Minibinder design against an RNA-binding protein from Nitrososphaerota

The site on this RNA-binding protein from Nitrososphaerota posed a problem of mixed chemistry. Its largely helical surface carried basic and acidic side chains close together, alongside nonpolar and aromatic ones. A binder had to cover the greasy parts without leaving charged groups buried and unpaired. All structures and binding outcomes here were computed, with each outcome judged from a predicted interface rather than measured.

Target sequence, possibly one domain of the protein: MSFTNVHSSLDEINGELRNVEERRETLIKNTRDVIILCSKSIVALHNNEIDEARNKISQATVMLDKFREYAKADLHKYIAVAEQELVEAYMLKSIVEESSLPSKKELNVVGSSYLTGLLDCIGEVKRMVYDKMRVGKAGDATKLFAIMQDLYSIVYPFSVYDNLIPGLRRKLDVSKMLIEDVRAVITEETRRAIMIDAVDNLQKNFLNKH

Starting 73-residue minibinder: QSELKREIEFAIRMAREDLRYARRRYERLLAHVEHGPPDDSDVDRLRNSRGNVRFYDEQLRKLKKMLRILEAE

Predicted starting complex, target first:
Amino acid sequence: MSFTNVHSSLDEINGELRNVEERRETLIKNTRDVIILCSKSIVALHNNEIDEARNKISQATVMLDKFREYAKADLHKYIAVAEQELVEAYMLKSIVEESSLPSKKELNVVGSSYLTGLLDCIGEVKRMVYDKMRVGKAGDATKLFAIMQDLYSIVYPFSVYDNLIPGLRRKLDVSKMLIEDVRAVITEETRRAIMIDAVDNLQKNFLNKH
Amino acid sequence: QSELKREIEFAIRMAREDLRYARRRYERLLAHVEHGPPDDSDVDRLRNSRGNVRFYDEQLRKLKKMLRILEAE
């Protein structure tokens, strides 16, 4: 019995699998570096180090563009987390700078990465809201809270595509919970401020008459 | 003077309602924590809620003290 056709097929299959394995290893190593740069940029944004954040995001963008072709259609899952982190970092930077949020096309990412990165950014904006409240910048906190609500509202209709975008519904549920937490805190701060003003005014009137 | 008394009485009603709401929220959060392991968010919510109860209780005490002094005149 001749196995010549089987052997030639197995040689071709081995070449194909070696190519996939080599591309996979390259993607895993380099996407980790992109994720680290994005994480460092987000930390820098929270510390008001805008130039450092811009530099880290730029480095991450260049690096991801360089090896994106290694993913082709078959290995895109290995860059998806890096794309998501890049979207999150760019969105947070734009929010901090009060500039326009970049498009999916400008970031050169796939739709699923764009959507999930937008939702992850909501969590970083929540941290900013609480930081502004701690230093008494209630107006800034209210503006940032409005951004959280807008991001959630814009992405929410895509919940119908959860079967196509793993984890989308869970991220939406988490984002809603974060928004409700912030809403409660802001509402209570407003009520406390009203009570403080009312009591202070009454104390003044009371002391003036006594 | 009766206008000041009415204003203080209105503020007391406001503070009582806010205190009632703050206590109910605290009780709900405490019950939630007792039925499952708390995460860091749960701890923060409980701490903030307890602080709100204390805050409104203090405001109510201040207002009641002013009212007592006015009624003793």
């Amino acid at each position: 019995m001749s196995f010549t056709n089987v052997h030639s097929s197995l040689d071709e299959i081995n070449g194909e699998l070696r190519n996939v394995e080599e591309r996979r290893e390259t993607l895993i190593k380099n996407t980790r570096d992109v994720i680290i740069l994005c994480s460092k940029s987000i930390v820098a944004l929270h510390n008001n180090e805008i130039d450092e954040a811009r530099n880290k995001i730029s480095q991450a963008t260049v690096m991801l563009d360089k090896f994106r072709e290694y993913a082709k259609a078959d290995l895109h899952k290995y860059i998806a987390v890096a794309e998501q982190e890049l979207v999150e970092a760019y969105m947070l930077k734009s929010i901090v700078e009060e500039s326009s949020l970049p498009s999916k096309k400008e970031l050169n990412v796939v739709g699923s990465s764009y959507l999930t990165g937008l939702l992850d950014c909501i969590g970083e904006v929540k941290r900013m809201v609480y930081d502004k409240m701690r230093v008494g910048k209630a107006g800034d906190a209210t503006k940032l809270f409005a951004i959280m609500q807008d991001l959630y509202s814009i992405v929410y209709p895509f919940s119908v595509y959860d079967n196509l975008i793993p984890g989308l519904r869970r991220k939406l549920d988490v984002s809603k919970m974060l928004i409700e937490d912030v809403r409660a805190v802001i509402t209570e701060e407003t009520r406390r401020a009203i009570m403080i003003d009312a009591v202070d005014n009454l104390q003044k009137n009371f002391l003036n008459k006594h | 003077q009766s206008e000041l008394k009415r204003e203080i009485e209105f503020a007391i009603r406001m503070a009582r309602e806010d205190l009632r709401y703050a206590r109910r929220r605290y009780e709900r959060l405490l019950a939630h924590v007792e039925h499952g392991p708390p995460d860091d968010s749960d701890v923060d919510r409980l701490r903030n809620s307890r602080g709100n109860v204390r805050f409104y209780d203090e405001q109510l005490r201040k207002l009641k003290k002013m009212l007592r002094i006015l009624e003793a005149e």

Below, residues numbered above 100 belong to the target and all others to the binder. At the start, binder helix 2 made most of the contacts, running from target D181 past M195 to F206, with helix 1 alongside. Each variant was made from, and compared with, the baseline, meaning the best design up to that point.

Variant 1. Q1R was predicted to impair binding severely. Q1, at the binder's N-terminus, had only grazed target K209, and with arginine there the model could not place the binder reliably. Repulsion from the lysine may have contributed, though so slight a contact hardly explained so large an effect. Q1 was kept.

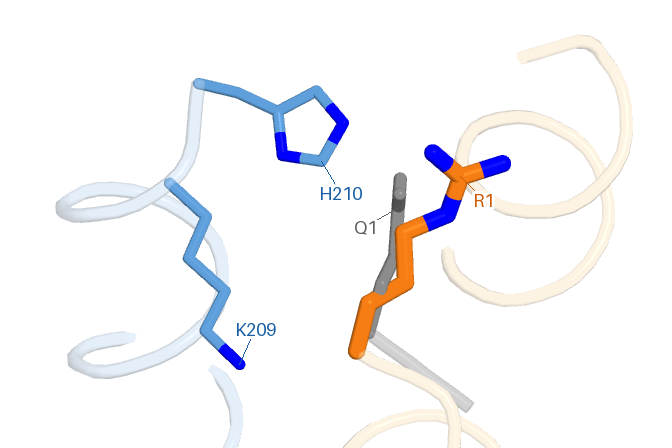
Q1R overlaid on the earlier design's pose, with the old side chain in gray, the new one in orange, and target K209 and H210 in blue. The close-ups each come from a single predicted structure, whose polar contacts are dashed; only those that persist from model to model count as bonds in the text.

Variant 2. With N48F, computed binding went up. N48 in helix 2 had made no lasting contact, whereas the phenylalanine packed against target V185 and E188. Binder D44 also gained contact with Y130, while M14 left M195. The ring probably covered surface that the small, polar asparagine had left open. This became the baseline.

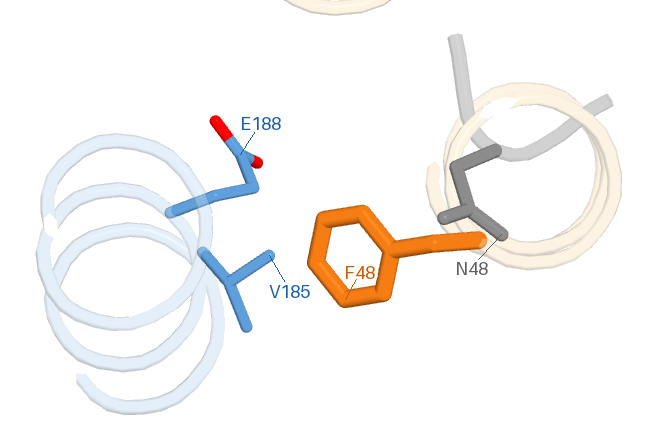
N48F with target V185 and E188.

Variant 3. Q1E left predicted binding essentially unchanged. Like the glutamine, the glutamate only brushed target K209, and it formed no salt bridge. An opposite charge on a probably mobile chain end seemed to offer little, and the mutation was not retained.

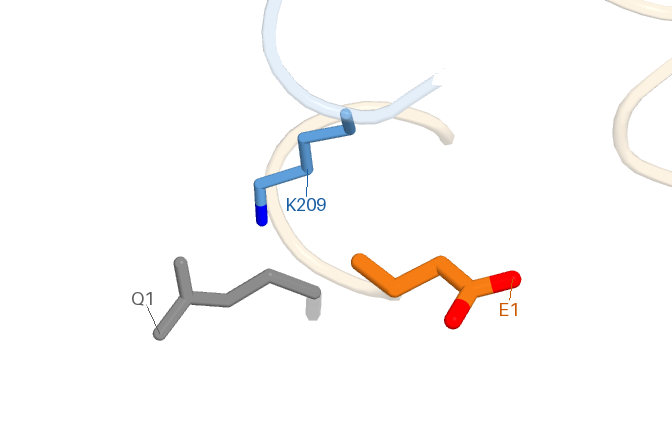
Q1E near target K209.

Variant 4. E73Q made no appreciable difference to expected affinity. The binder's last residue kept its hydrogen bond to target H210, although it no longer packed against it. The negative charge thus appeared dispensable. The baseline stayed as it was.

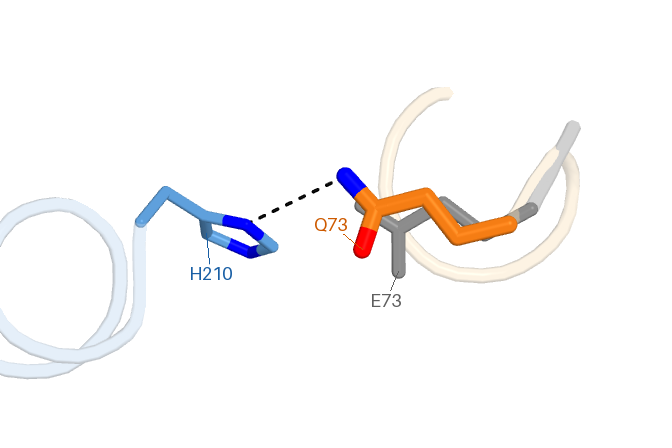
E73Q with target H210.

Variant 5. R45E/L70M was expected to enhance affinity. R45 in helix 2 had formed a salt bridge with target D181. The glutamate instead paired with K126 and hydrogen-bonded to Y130, at the price of lying near the like-charged D181. M70 packed on F206 as the leucine had. Meanwhile, binder F48 gave up E188 and gained Y130, M133 and R134. Fuller engagement of the target helix bearing Y130 was a plausible cause, but the two mutations were not tested separately. Both were carried forward.

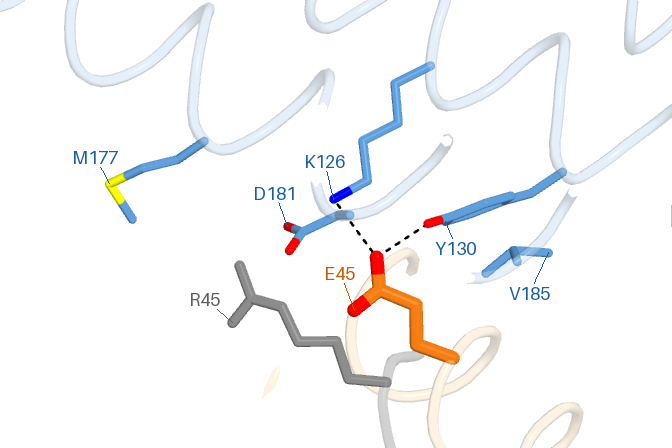
R45E with target K126, Y130, M177, D181 and V185.

Variant 6. M66I made the design far less likely to bind, by the model. M66, late in helix 2, had lain against target L202, Q203 and F206, and the variant gave no trustworthy complex. Isoleucine is also nonpolar, but it branches right beside the backbone, which may have suited neither the helix nor the space available. M66 stayed in the baseline.

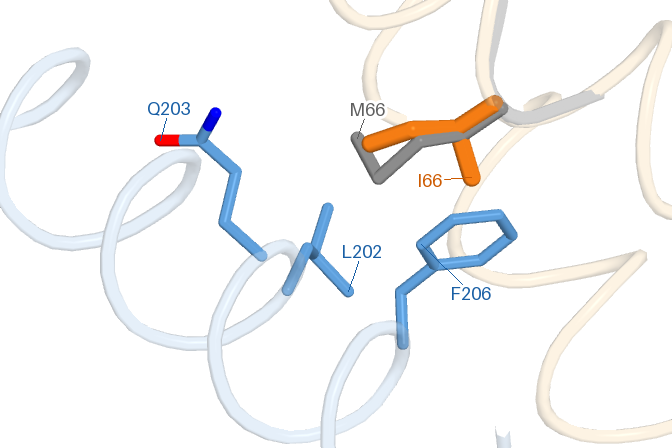
M66I overlaid on the earlier design's pose, with target L202, Q203 and F206.

Variant 7. Computed binding went down with D44E. The helix 2 aspartate had packed on target Y130 and formed a salt bridge with R134. The glutamate held no steady contact in this variant, and binder N52 lost its packing on E188. Since the charge was the same, the extra methylene presumably made for a poorer fit. The mutation was dropped.

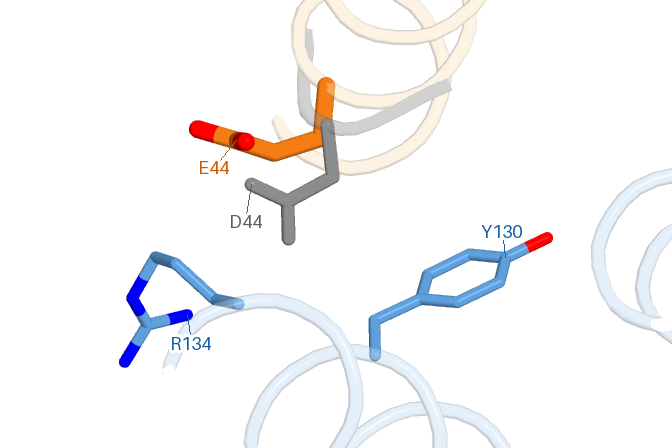
D44E with target Y130 and R134.

Variant 8. L4F/F55Y was expected to reduce affinity sharply. L4 in helix 1 had rested on target N205, and F55 in helix 2 on R192, M195 and I196. No dependable binding geometry emerged for the variant. A hydroxyl in the largely nonpolar surroundings of position 55 could have been costly, as could added bulk at position 4, and the effects could not be separated. Neither mutation was kept.

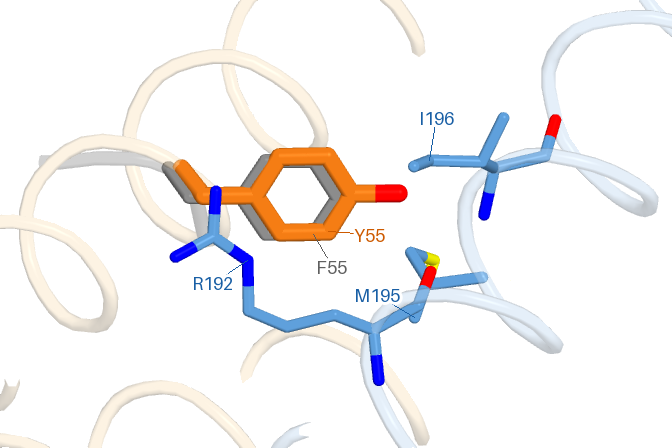
F55Y overlaid on the earlier design's pose, with target R192, M195 and I196.

Variant 9. R25H/N52H was predicted to impair binding. R25 in helix 1 had lightly touched target D181, A184 and V185, and its replacement made no steady contact. In helix 2, H52 still packed on E188 but lacked the asparagine's hydrogen bond to R192. Binder M66 also slipped off L202. The missing hydrogen bond was one possible cause, and removal of a positive charge near acidic residues was another. The baseline was unchanged.

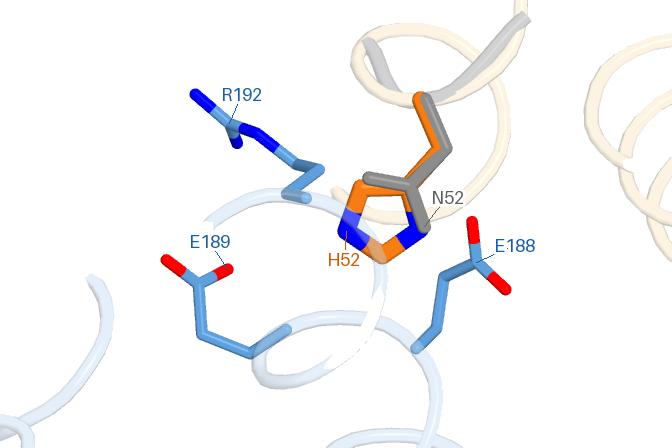
N52H with target E188, E189 and R192.

Variant 10. Y56W made binding more likely, by the model. The helix 2 tyrosine had hydrogen-bonded to target E188 and the R192 backbone, and packed on E188, R192 and M195. Tryptophan gave up both hydrogen bonds and lay against R191, R192 and M195. Binder Y21 picked up E188, while A15 lost its packing on M195. A broad ring against the methionine and two arginines was apparently worth more than the lost bonds. This became the new baseline.

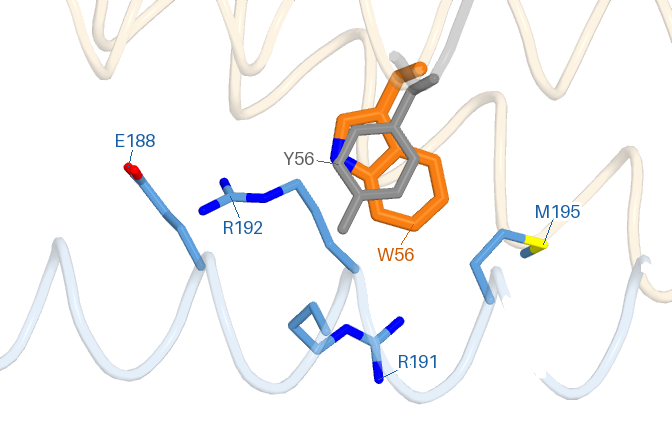
Y56W with target E188, R191, R192 and M195.

Variant 11. With D44S, computed binding went down steeply. Serine still touched target Y130 but could not form the salt bridge to R134. Binder S41 also lost its hydrogen bond to K126, although N52 gained one to E188. Together with variant 7, this suggested that position 44 needed both the charge and the length of aspartate. D44 was retained.

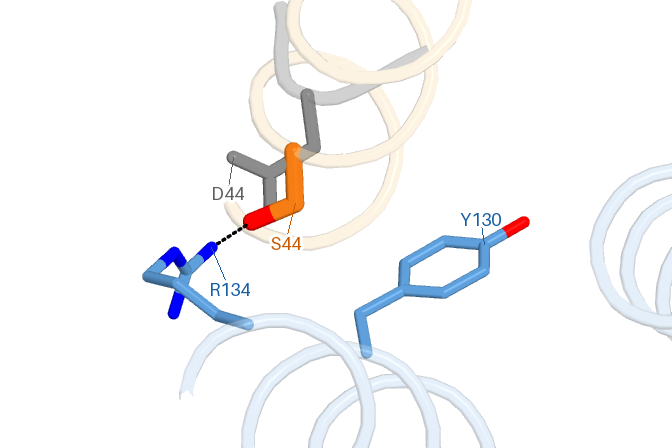
D44S with target Y130 and R134.

Variant 12. A15F/M70R was predicted to impair binding greatly. A15 in helix 1 had been at the fringe of target M195, and M70 had packed on F206. The model found no convincing arrangement for the mutant complex. A ring in place of alanine might have crowded the interface or the binder's own helices, and R70 might have been repelled by K209. Either could have been responsible, and both were discarded.

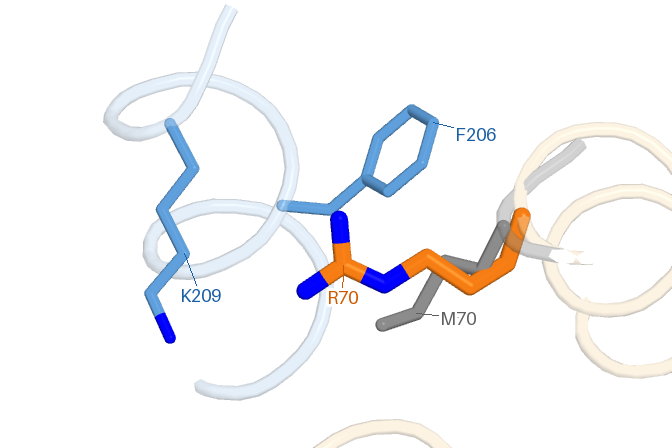
M70R with target F206 and K209.

Variant 13. D44E/W56F was expected to reduce affinity. This time E44 kept the contact with target Y130 and the salt bridge to R134, and F56 touched the same R191, R192 and M195 as the tryptophan. Elsewhere, binder A15, R25 and N52 gained contacts with M195, A184 and E188, respectively, while M66 lost L202. The contacts did not explain the decline. D44E had already been unfavorable alone, so the smaller ring could not be singled out. Neither change was adopted.

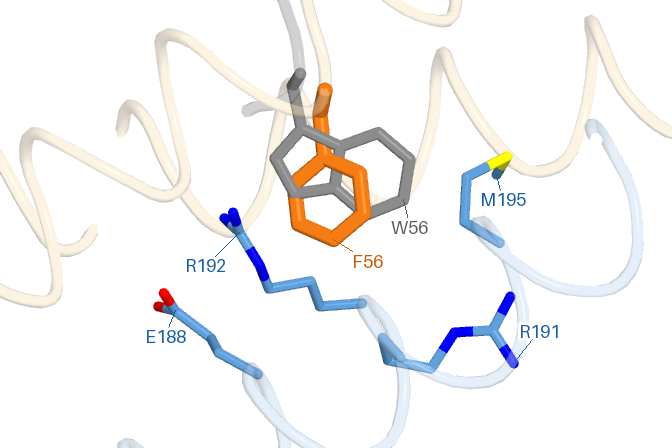
W56F with target E188, R191, R192 and M195.

Variant 14. S41D/M66L was predicted to improve binding. S41, early in helix 2, had hydrogen-bonded to target K126. The aspartate formed salt bridges with both K126 and R127 and packed on K126 and Y130, while binder D44 added a bridge to R127. L66 kept only F206 of the methionine's partners, and L4 also reached F206. Better charge matching at the basic patch was a reasonable explanation, though neither mutation was isolated. Leucine, which branches farther from the backbone than isoleucine, was at least tolerated at 66. Both entered the baseline.

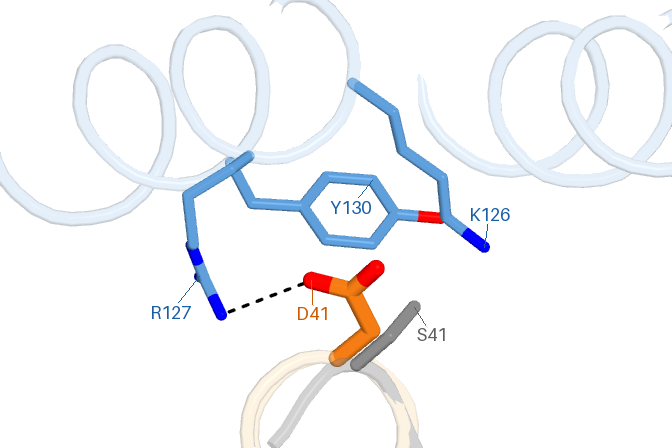
S41D with target K126, R127 and Y130.

Variant 15. After I8T, computed binding stayed about level. I8 in helix 1 had packed on target L202, which the smaller threonine scarcely reached. Binder L4 and L66 both gained contact with L202, perhaps making up the difference. The baseline kept I8.

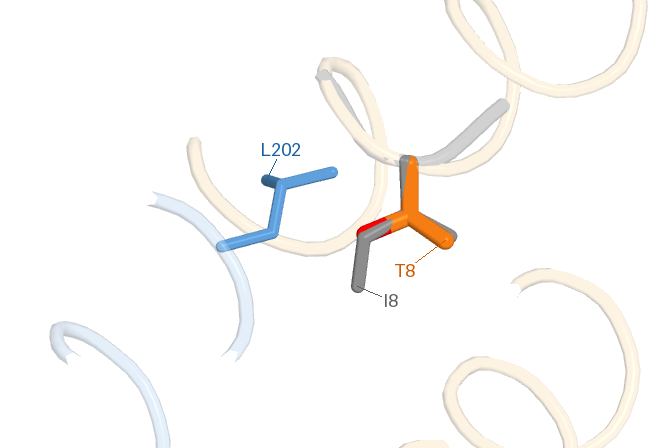
I8T near target L202.

Variant 16. R25D left the design much less likely to bind, by the model. In this baseline R25 formed a salt bridge with target E188, whereas the aspartate made no stable contact. Binder D18 lost its packing on R191 and Y21 lost E188, with a new hydrogen bond from Q1 to H210 the only gain. A negative charge facing the acidic D181 and E188 probably loosened this stretch of helix 1. The mutation was rejected.

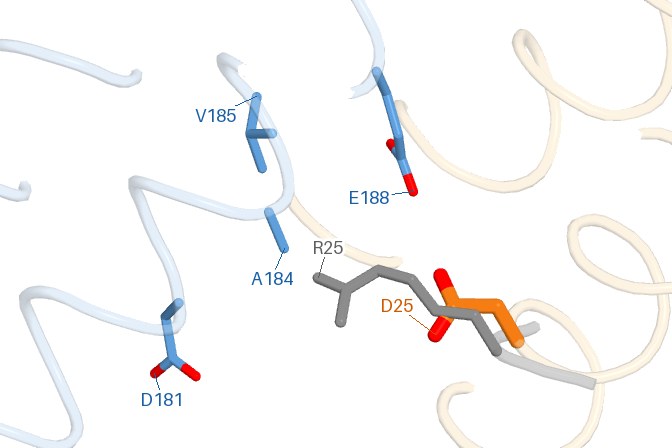
R25D with target D181, A184, V185 and E188.

The best design overall was variant 14, carrying S41D/R45E/N48F/Y56W/M66L/L70M. Its interface was modelled with confidence, and it was predicted to bind far better than the starting design.

Final sequence: QSELKREIEFAIRMAREDLRYARRRYERLLAHVEHGPPDDDDVDELRFSRGNVRFWDEQLRKLKKLLRIMEAE

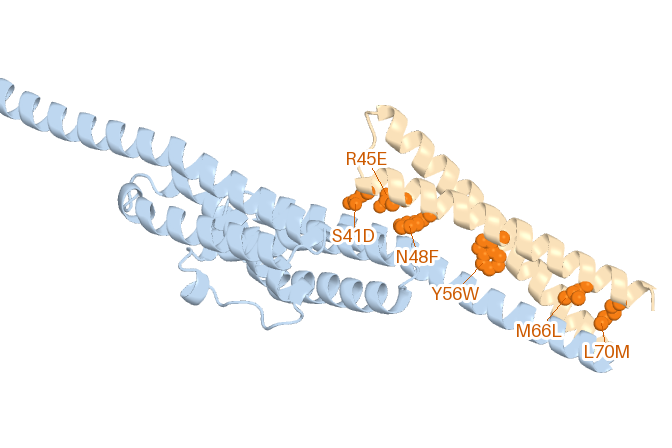
The final complex, with the target in pale blue, the binder in pale orange, and side chains that differ from the start as orange spheres.

Overall, the predictions favored a binder whose helix 2 changed character along the site. At one end, acidic side chains at binder positions 41, 44 and 45 met target K126, R127 and R134 around Y130, with aspartate preferred to glutamate or serine at 44. The middle favored aromatics: F48 on Y130, M133, R134 and V185, W56 on R191, R192 and M195, and F55 on R192, M195 and I196, beside a hydrogen bond from N52 to R192. Farther along, nonpolar residues at 63, 66, 69 and 70 covered V199 and F206. Helix 1 supplied matching charges, with D18 opposite R191 and R25 opposite E188.

The predictions argued against an acid at 25, isoleucine at 66 and arginine at 1. L4F/F55Y, R25H/N52H and A15F/M70R were also disfavored, though only as pairs. Threonine at 8, glutamate at 1 and glutamine at 73 were tolerated without predicted benefit.